Side-chain swaps in a minibinder against a Spirochaetota nucleotidyltransferase domain-containing protein

Target sequence: MNFGFTDRQKNLLKHILSKYIGSGAVIVYGSRANGKYTERSDVDLVIRGCNENSERLLLSIKDEIDESDFPFLVDIQYYESIKNPELINHINHVGKIIFECGKAH

Starting binder, 83 residues: MSDLEELKEVVREAYEELKRLKGLPLKKKDREYLEYLLERAERFMEAVERKGFSAERLFEGNKIKRTYERLKERVIRRLKASQ

A model of the two together, with the target as the first chain:
Amino acid sequence: MNFGFTDRQKNLLKHILSKYIGSGAVIVYGSRANGKYTERSDVDLVIRGCNENSERLLLSIKDEIDESDFPFLVDIQYYESIKNPELINHINHVGKIIFECGKAH
Amino acid sequence: MSDLEELKEVVREAYEELKRLKGLPLKKKDREYLEYLLERAERFMEAVERKGFSAERLFEGNKIKRTYERLKERVIRRLKASQ
Repeated sequence: MNFGFTDRQKNLLKHILSKYIGSGAVIVYGSRANGKYTERSDVDLVIRGCNENSERLLLSIKDEIDESDFPFLVDIQYYESIKNPELINHINHVGKIIFECGKAH
Repeated sequence: MSDLEELKEVVREAYEELKRLKGLPLKKKDREYLEYLLERAERFMEAVERKGFSAERLFEGNKIKRTYERLKERVIRRLKASQ
């Protein structure tokens, strides 16, 4: 299905994200968004439009993912903190929303 | 295999080992393996930092640095908790 996740893995990731993110959306980018992933590919995430932008929030999310049964390495950043224009263009072109606050989980 | 690719592989292996060991007592061989993986990761990270990254690889390079630092913190914490 999407991003190389099983339905259970996708739901687990969304469940964890929903605990911490009260506004905005989470976007998958990189190989899992453009279909060039393998079983060992990282999961590249950005948070866009979140009211909170603290590093503590990002660490809390990564800690809970690491302690869960989610099997893939996850990297997560704030979209608004990215300064590299090539990365911004990549996210804008291939990024796909996996979780959006205020919509069905 | 490039130093960056080697670093990514050893980091992934260490993460998988931490997942396998979750909730289990850490045997002597488990401690030694985690220490070995961390030492290998440090060597590759040093090699990667020494070479730097081309503009084309900056995203990947910055990502692996963040992932490595987080993994290092987790391994150290796990090893200390078992003392």

The site was largely acidic. The target presented D42 in a loop, D44 and D75 on strands, and D63, D66 and E67 on a helix, along with basic R40 and hydrophobic L73 and L87. The binder met it mainly through helices 1 and 3. All structures and binding effects described here were predicted by computation, and none was measured. Each candidate was built from and compared with the reference, the best design up to that point.

1. E9->D + A55->H. Binder E9, in helix 1, formed a salt bridge with target R40, while loop residue A55 grazed target E86. The pair conferred no predicted change in binding and was dropped. D9 lost the bridge and H55 hydrogen-bonded to E86, so the effects were either small or offsetting.

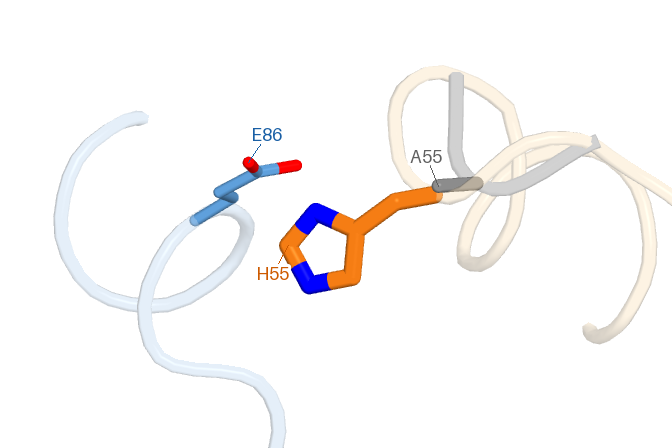
A55->H beside target E86, with the old side chain gray, the new one orange and target residues blue. The close-ups each come from a single predicted structure, whose polar contacts are dashed; the discussion ignores those that don't recur across predictions.

2. K19->E + R70->P. Binder K19 (helix 1) hydrogen-bonded to the target backbone at D66, S68 and F70; binder R70 (helix 3) paired with target D63 and D66. This candidate was predicted to bind far less tightly, and no reliable pose emerged. Glutamate cannot donate those hydrogen bonds and proline disrupts helices, so either could have been responsible.

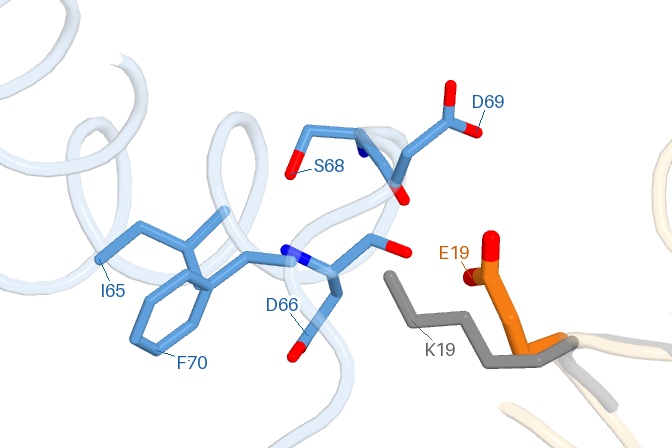
K19->E, overlaid on the earlier pose, near target D66, S68 and F70.

3. F59->W. Binder F59, in helix 3, rested against target Y29 and L87. Under this swap, the modelled interaction was favoured, and the candidate became the reference. W59 kept both contacts and reached target H90, suggesting that the larger ring covered the patch more fully.

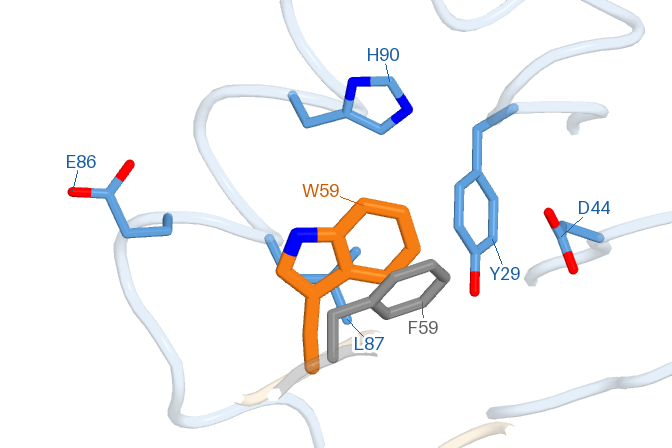
F59->W among target Y29, L87 and H90.

4. A55->G + L58->E. Binder A55 brushed target E86, and L58, in helix 3, brushed target N84. The predicted grip tightened, and both swaps were carried forward. E58 hydrogen-bonded to N84, and the backbone of binder E56 to E86. Glutamate plausibly suited the amide better than leucine, while glycine may have let the loop settle.

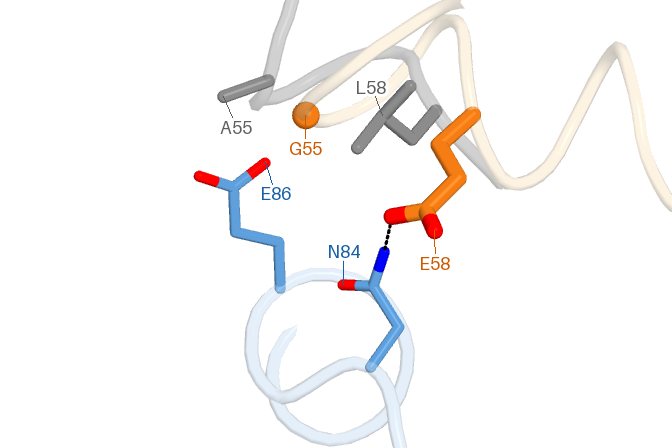
A55->G + L58->E beside target N84 and E86.

5. E9->D + E58->D. These binder glutamates had engaged target R40 and N84, respectively. Predicted recognition was poorer than in the reference. D9 kept its salt bridge this time, but D58 scarcely reached N84, and the bond from binder E56 to target E86 disappeared. Aspartate was probably too short at 58.

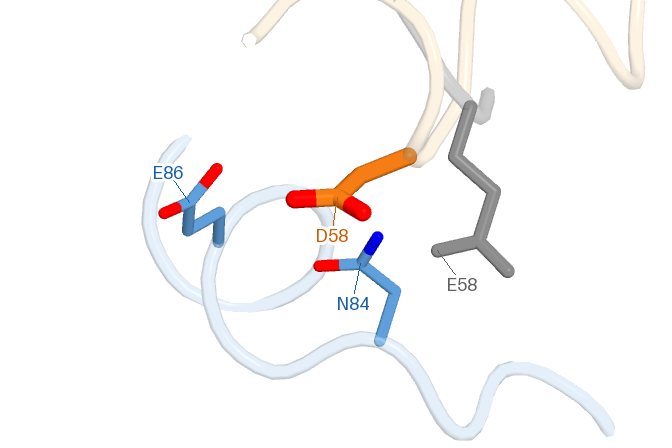
E58->D near target N84 and E86.

6. R66->K. Binder R66, in helix 3, formed a salt bridge with target D75 and lay against Q77. The swap greatly diminished predicted binding. Lysine held no stable contact, and binder E58 lost target N84. Charge alone seemed insufficient without arginine's reach and broad guanidinium group.

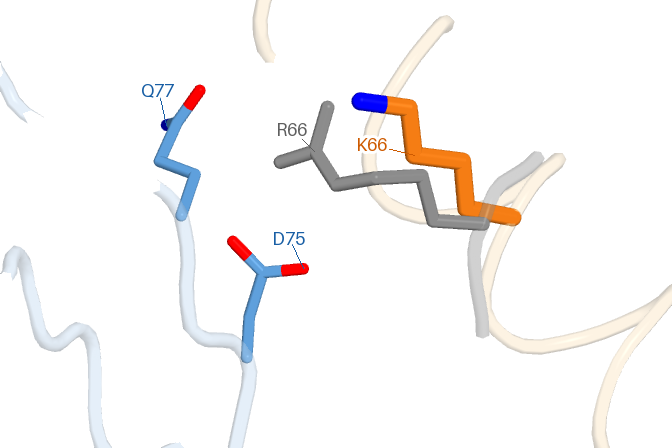
R66->K near target D75 and Q77.

7. K63->N + R74->D. In helix 3, binder K63 bridged target D42 and D44, and R74 bridged target D66. The candidate was expected to bind much more weakly and had no dependable pose. Removing two positive charges and adding a negative one probably clashed with this acidic surface, though neither swap was isolated.

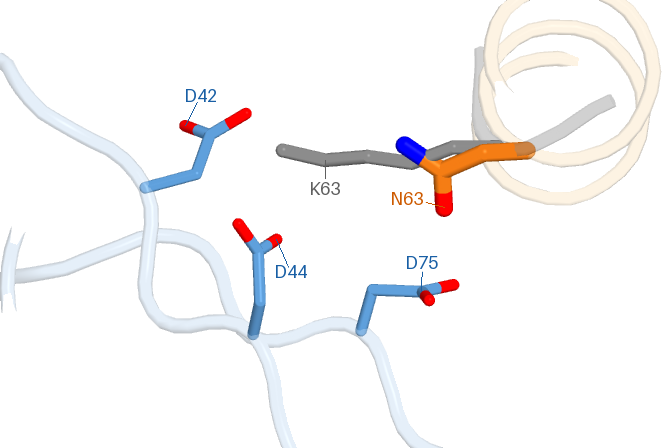
K63->N, overlaid on the earlier pose, near target D42, D44 and D75.

8. R12->Y + E58->N. Binder R12, in helix 1, lay against target R40 despite their like charges; E58 bonded to target N84. The modelled interaction was disfavoured. Y12 still touched R40, without the repulsion, but N58 made only glancing contact with N84. As with aspartate, a short side chain at 58 may have been the cost.

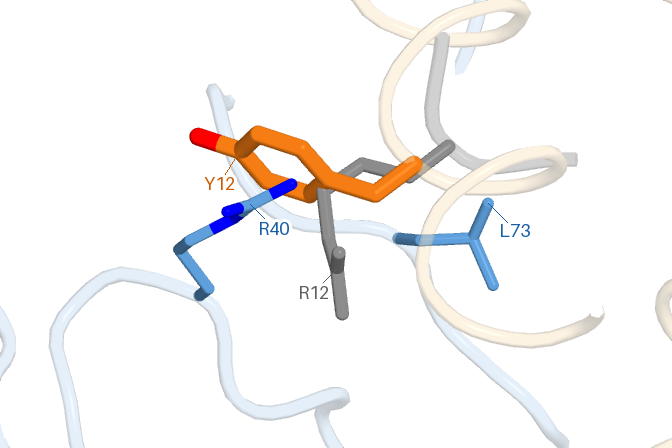
R12->Y beside target R40 and L73.

9. K63->V. Binder K63 paired with target D42 and D44 and leaned on D75. The computed grip loosened. Valine retained only the D75 contact, and although binder E16 gained a bridge to target R40, this apparently could not replace a positive charge between two aspartates.

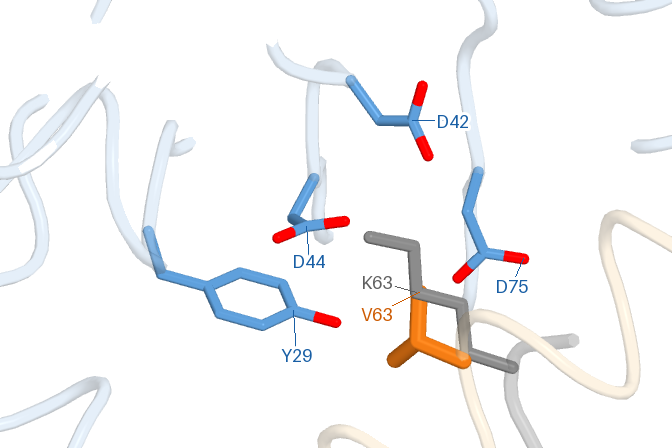
K63->V among target D42, D44 and D75.

10. W59->H + R74->K. Binder W59 now covered target E86, L87 and H90, and R74 paired with target D66. Predicted recognition was far poorer. K74 bridged both D63 and D66 of the target, whereas H59 touched only Y29 and L87, and binder E56 lost its backbone bond. The smaller ring was the likelier cause.

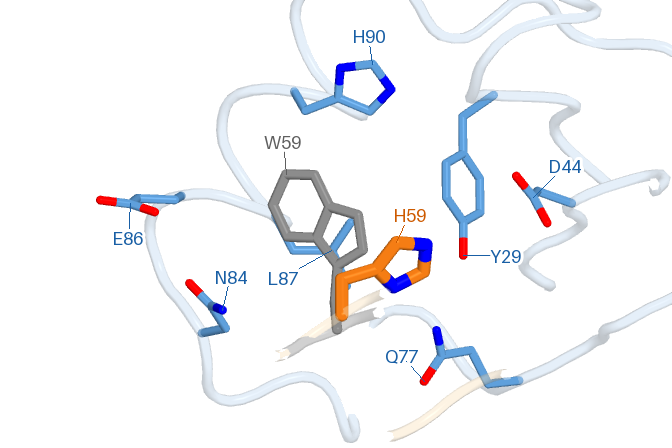
W59->H near target Y29, E86, L87 and H90.

11. Y15->L + R74->T. Binder Y15, in helix 1, hydrogen-bonded to target D66 and touched L73; R74 also held D66. Together the swaps sharply diminished predicted binding. L15 kept only L73, and T74 had no lasting contact. Losing two polar links to D66 at once may explain the drop.

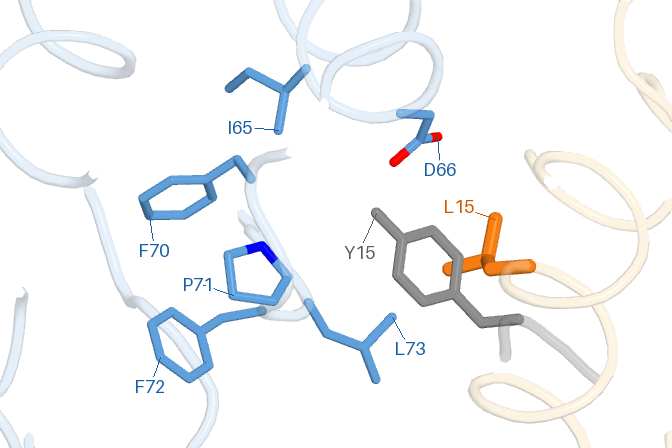
Y15->L near target D66 and L73.

12. E9->F + E58->L. Binder E9 paired with target R40, and E58 with target N84. The candidate was predicted to bind less tightly. Neither hydrophobic replacement could sustain those polar links, but binder E16 took up R40, which suggested that the N84 bond was the costlier loss.

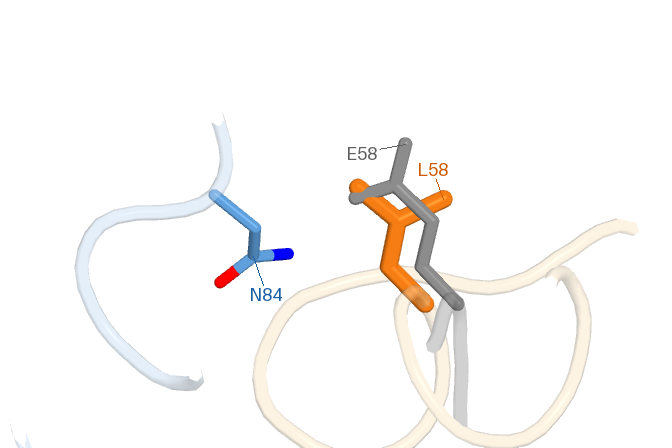
E58->L beside target N84.

13. E9->M. Binder E9 again started from its salt bridge with target R40. The modelled interaction was essentially unaffected, and the reference stood. Methionine found no steady partner, while binder E16 bridged R40 instead, perhaps making E9 dispensable.

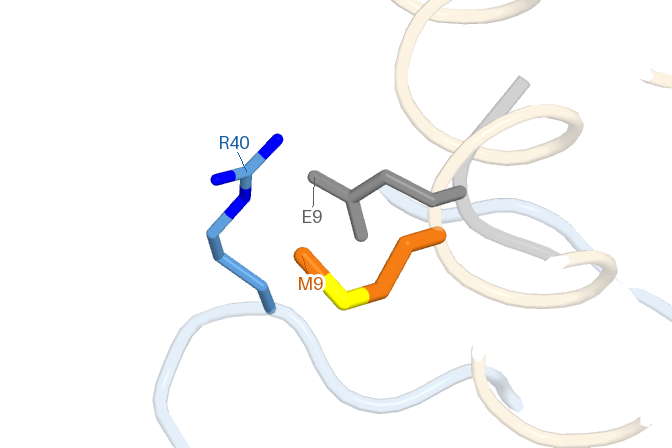
E9->M near target R40.

14. W59->F. Binder W59 lay across target E86, L87 and H90. The predicted grip loosened greatly. Phenylalanine returned to target Y29 and L87, and the backbone bond from binder E56 to target E86 vanished. Tryptophan thus appeared to support the neighbouring contact as well as its own.

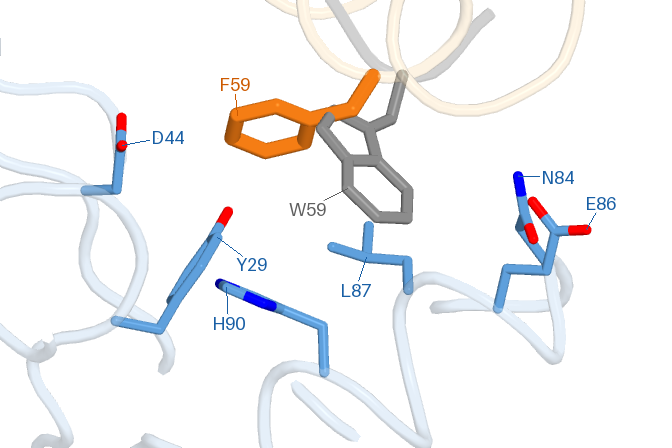
W59->F among target Y29, E86, L87 and H90.

15. E58->L. Binder E58 hydrogen-bonded to target N84. Predicted recognition was poorer than in the reference. Leucine merely skimmed N84. Because binder G55 remained, this showed that glutamate contributed in its own right to the fourth candidate's predicted gain.

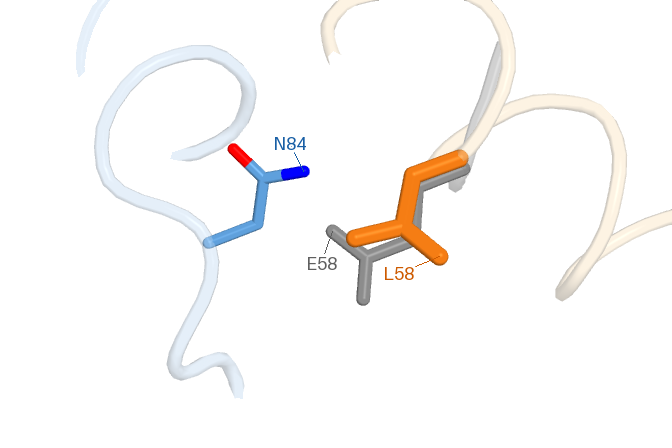
E58->L next to target N84.

16. E58->Q. The same binder glutamate, partner of target N84, was exchanged for its amide. The swap diminished predicted binding. Q58 preserved the hydrogen bond, although binder R70 lost its bridge to target D66. Local contacts did not explain the result; a charged acceptor may simply bond more strongly.

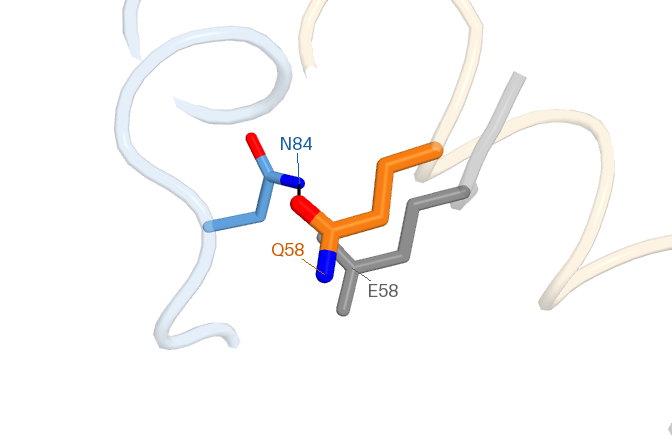
E58->Q beside target N84.

17. Y15->I + T67->L. Binder Y15 contacted target D66 and L73, while T67, in helix 3, grazed L73. The candidate was predicted to bind more tightly and became the reference. I15 packed against D66, L67 lightly touched target K62, L73 and V74, and binder K8 gained target D42 and L73. Binder K19 and K22 each lost a backbone bond to the target. Helix 1 may have reseated, but neither swap could be credited alone.

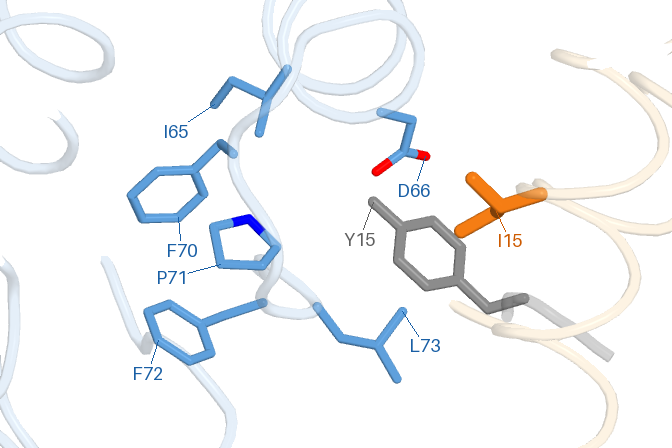
Y15->I near target D66 and L73.

18. E32->F + R70->Y. Binder E32, in helix 2, had no persistent target contact; R70 lay on target L59 and K62 and bridged D63. The modelled interaction was disfavoured. F32 stayed uninvolved, while Y70 kept the packing and hydrogen-bonded to target D63 and D66, but binder R74 lost its D66 bridge. Neutral hydrogen bonds may have been poor substitutes for salt bridges, though F32 could also have contributed.

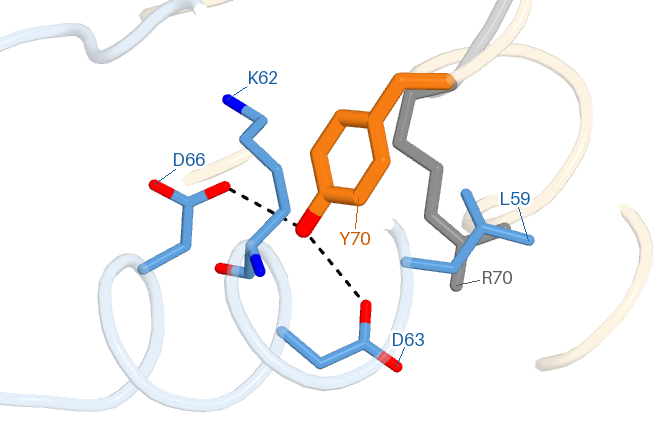
R70->Y among target L59, K62, D63 and D66.

19. K19->Y + K63->R. Binder K19 touched target E67 and the S68 backbone, and K63 bridged target D42 and D44. The expected grip loosened greatly. R63 retained both bridges, Y19 shifted to target D69 and P71, and binder K8 lost D42 and L73. Tyrosine may have displaced helix 1, or the bulkier arginine may have crowded out K8.

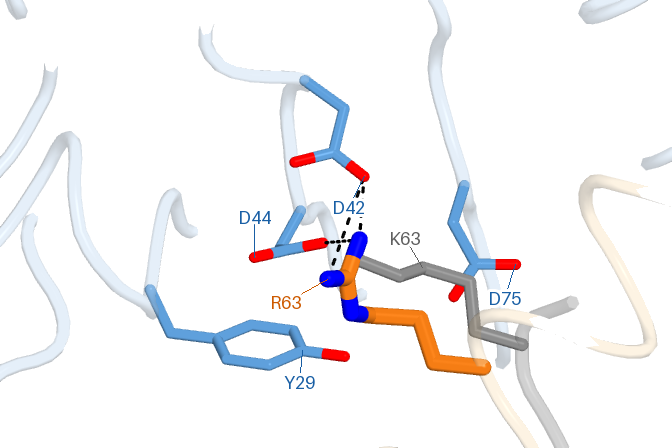
K63->R among target D42, D44 and D75.

The best design overall was candidate 17, carrying Y15->I + A55->G + L58->E + F59->W + T67->L. It was predicted to bind far better than the starting binder, with a confidently modelled interface.

Final sequence: MSDLEELKEVVREAIEELKRLKGLPLKKKDREYLEYLLERAERFMEAVERKGFSGEREWEGNKIKRLYERLKERVIRRLKASQ

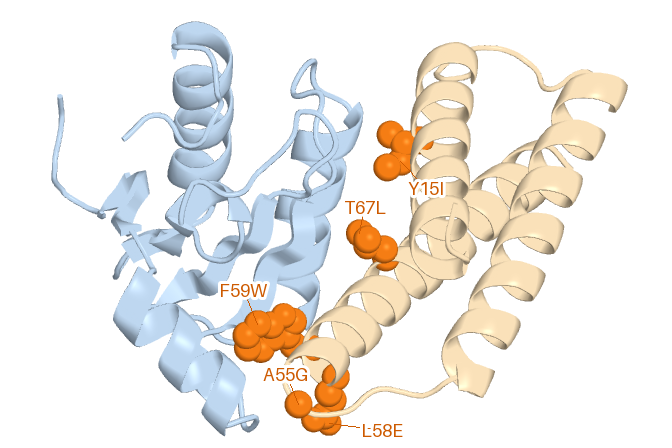
The final complex, with the target pale blue, the binder pale orange and side chains that differ from the start as orange spheres.

The predictions favoured a binder whose helix 3 laid positive charges along the target's acidic face. Single swaps supported binder K63 against target D42 and D44, and specifically arginine at 66 against target D75. Binder R70 and R74, facing target D63, D66 and E67, and K19, near the target's S68 loop, also seemed worth keeping, although they were changed only in pairs. At the start of helix 3, the models preferred tryptophan at 59, over target L87 and H90, and glutamate at 58, reaching target N84, with G55 accompanying it. Aliphatic I15 and L67 were favoured together, while position 9 tolerated change. The changes to avoid, on these predictions, were a smaller ring at 59, a shorter or neutral residue at 58, lysine at 66, and the loss of positive charge opposite the target's aspartates.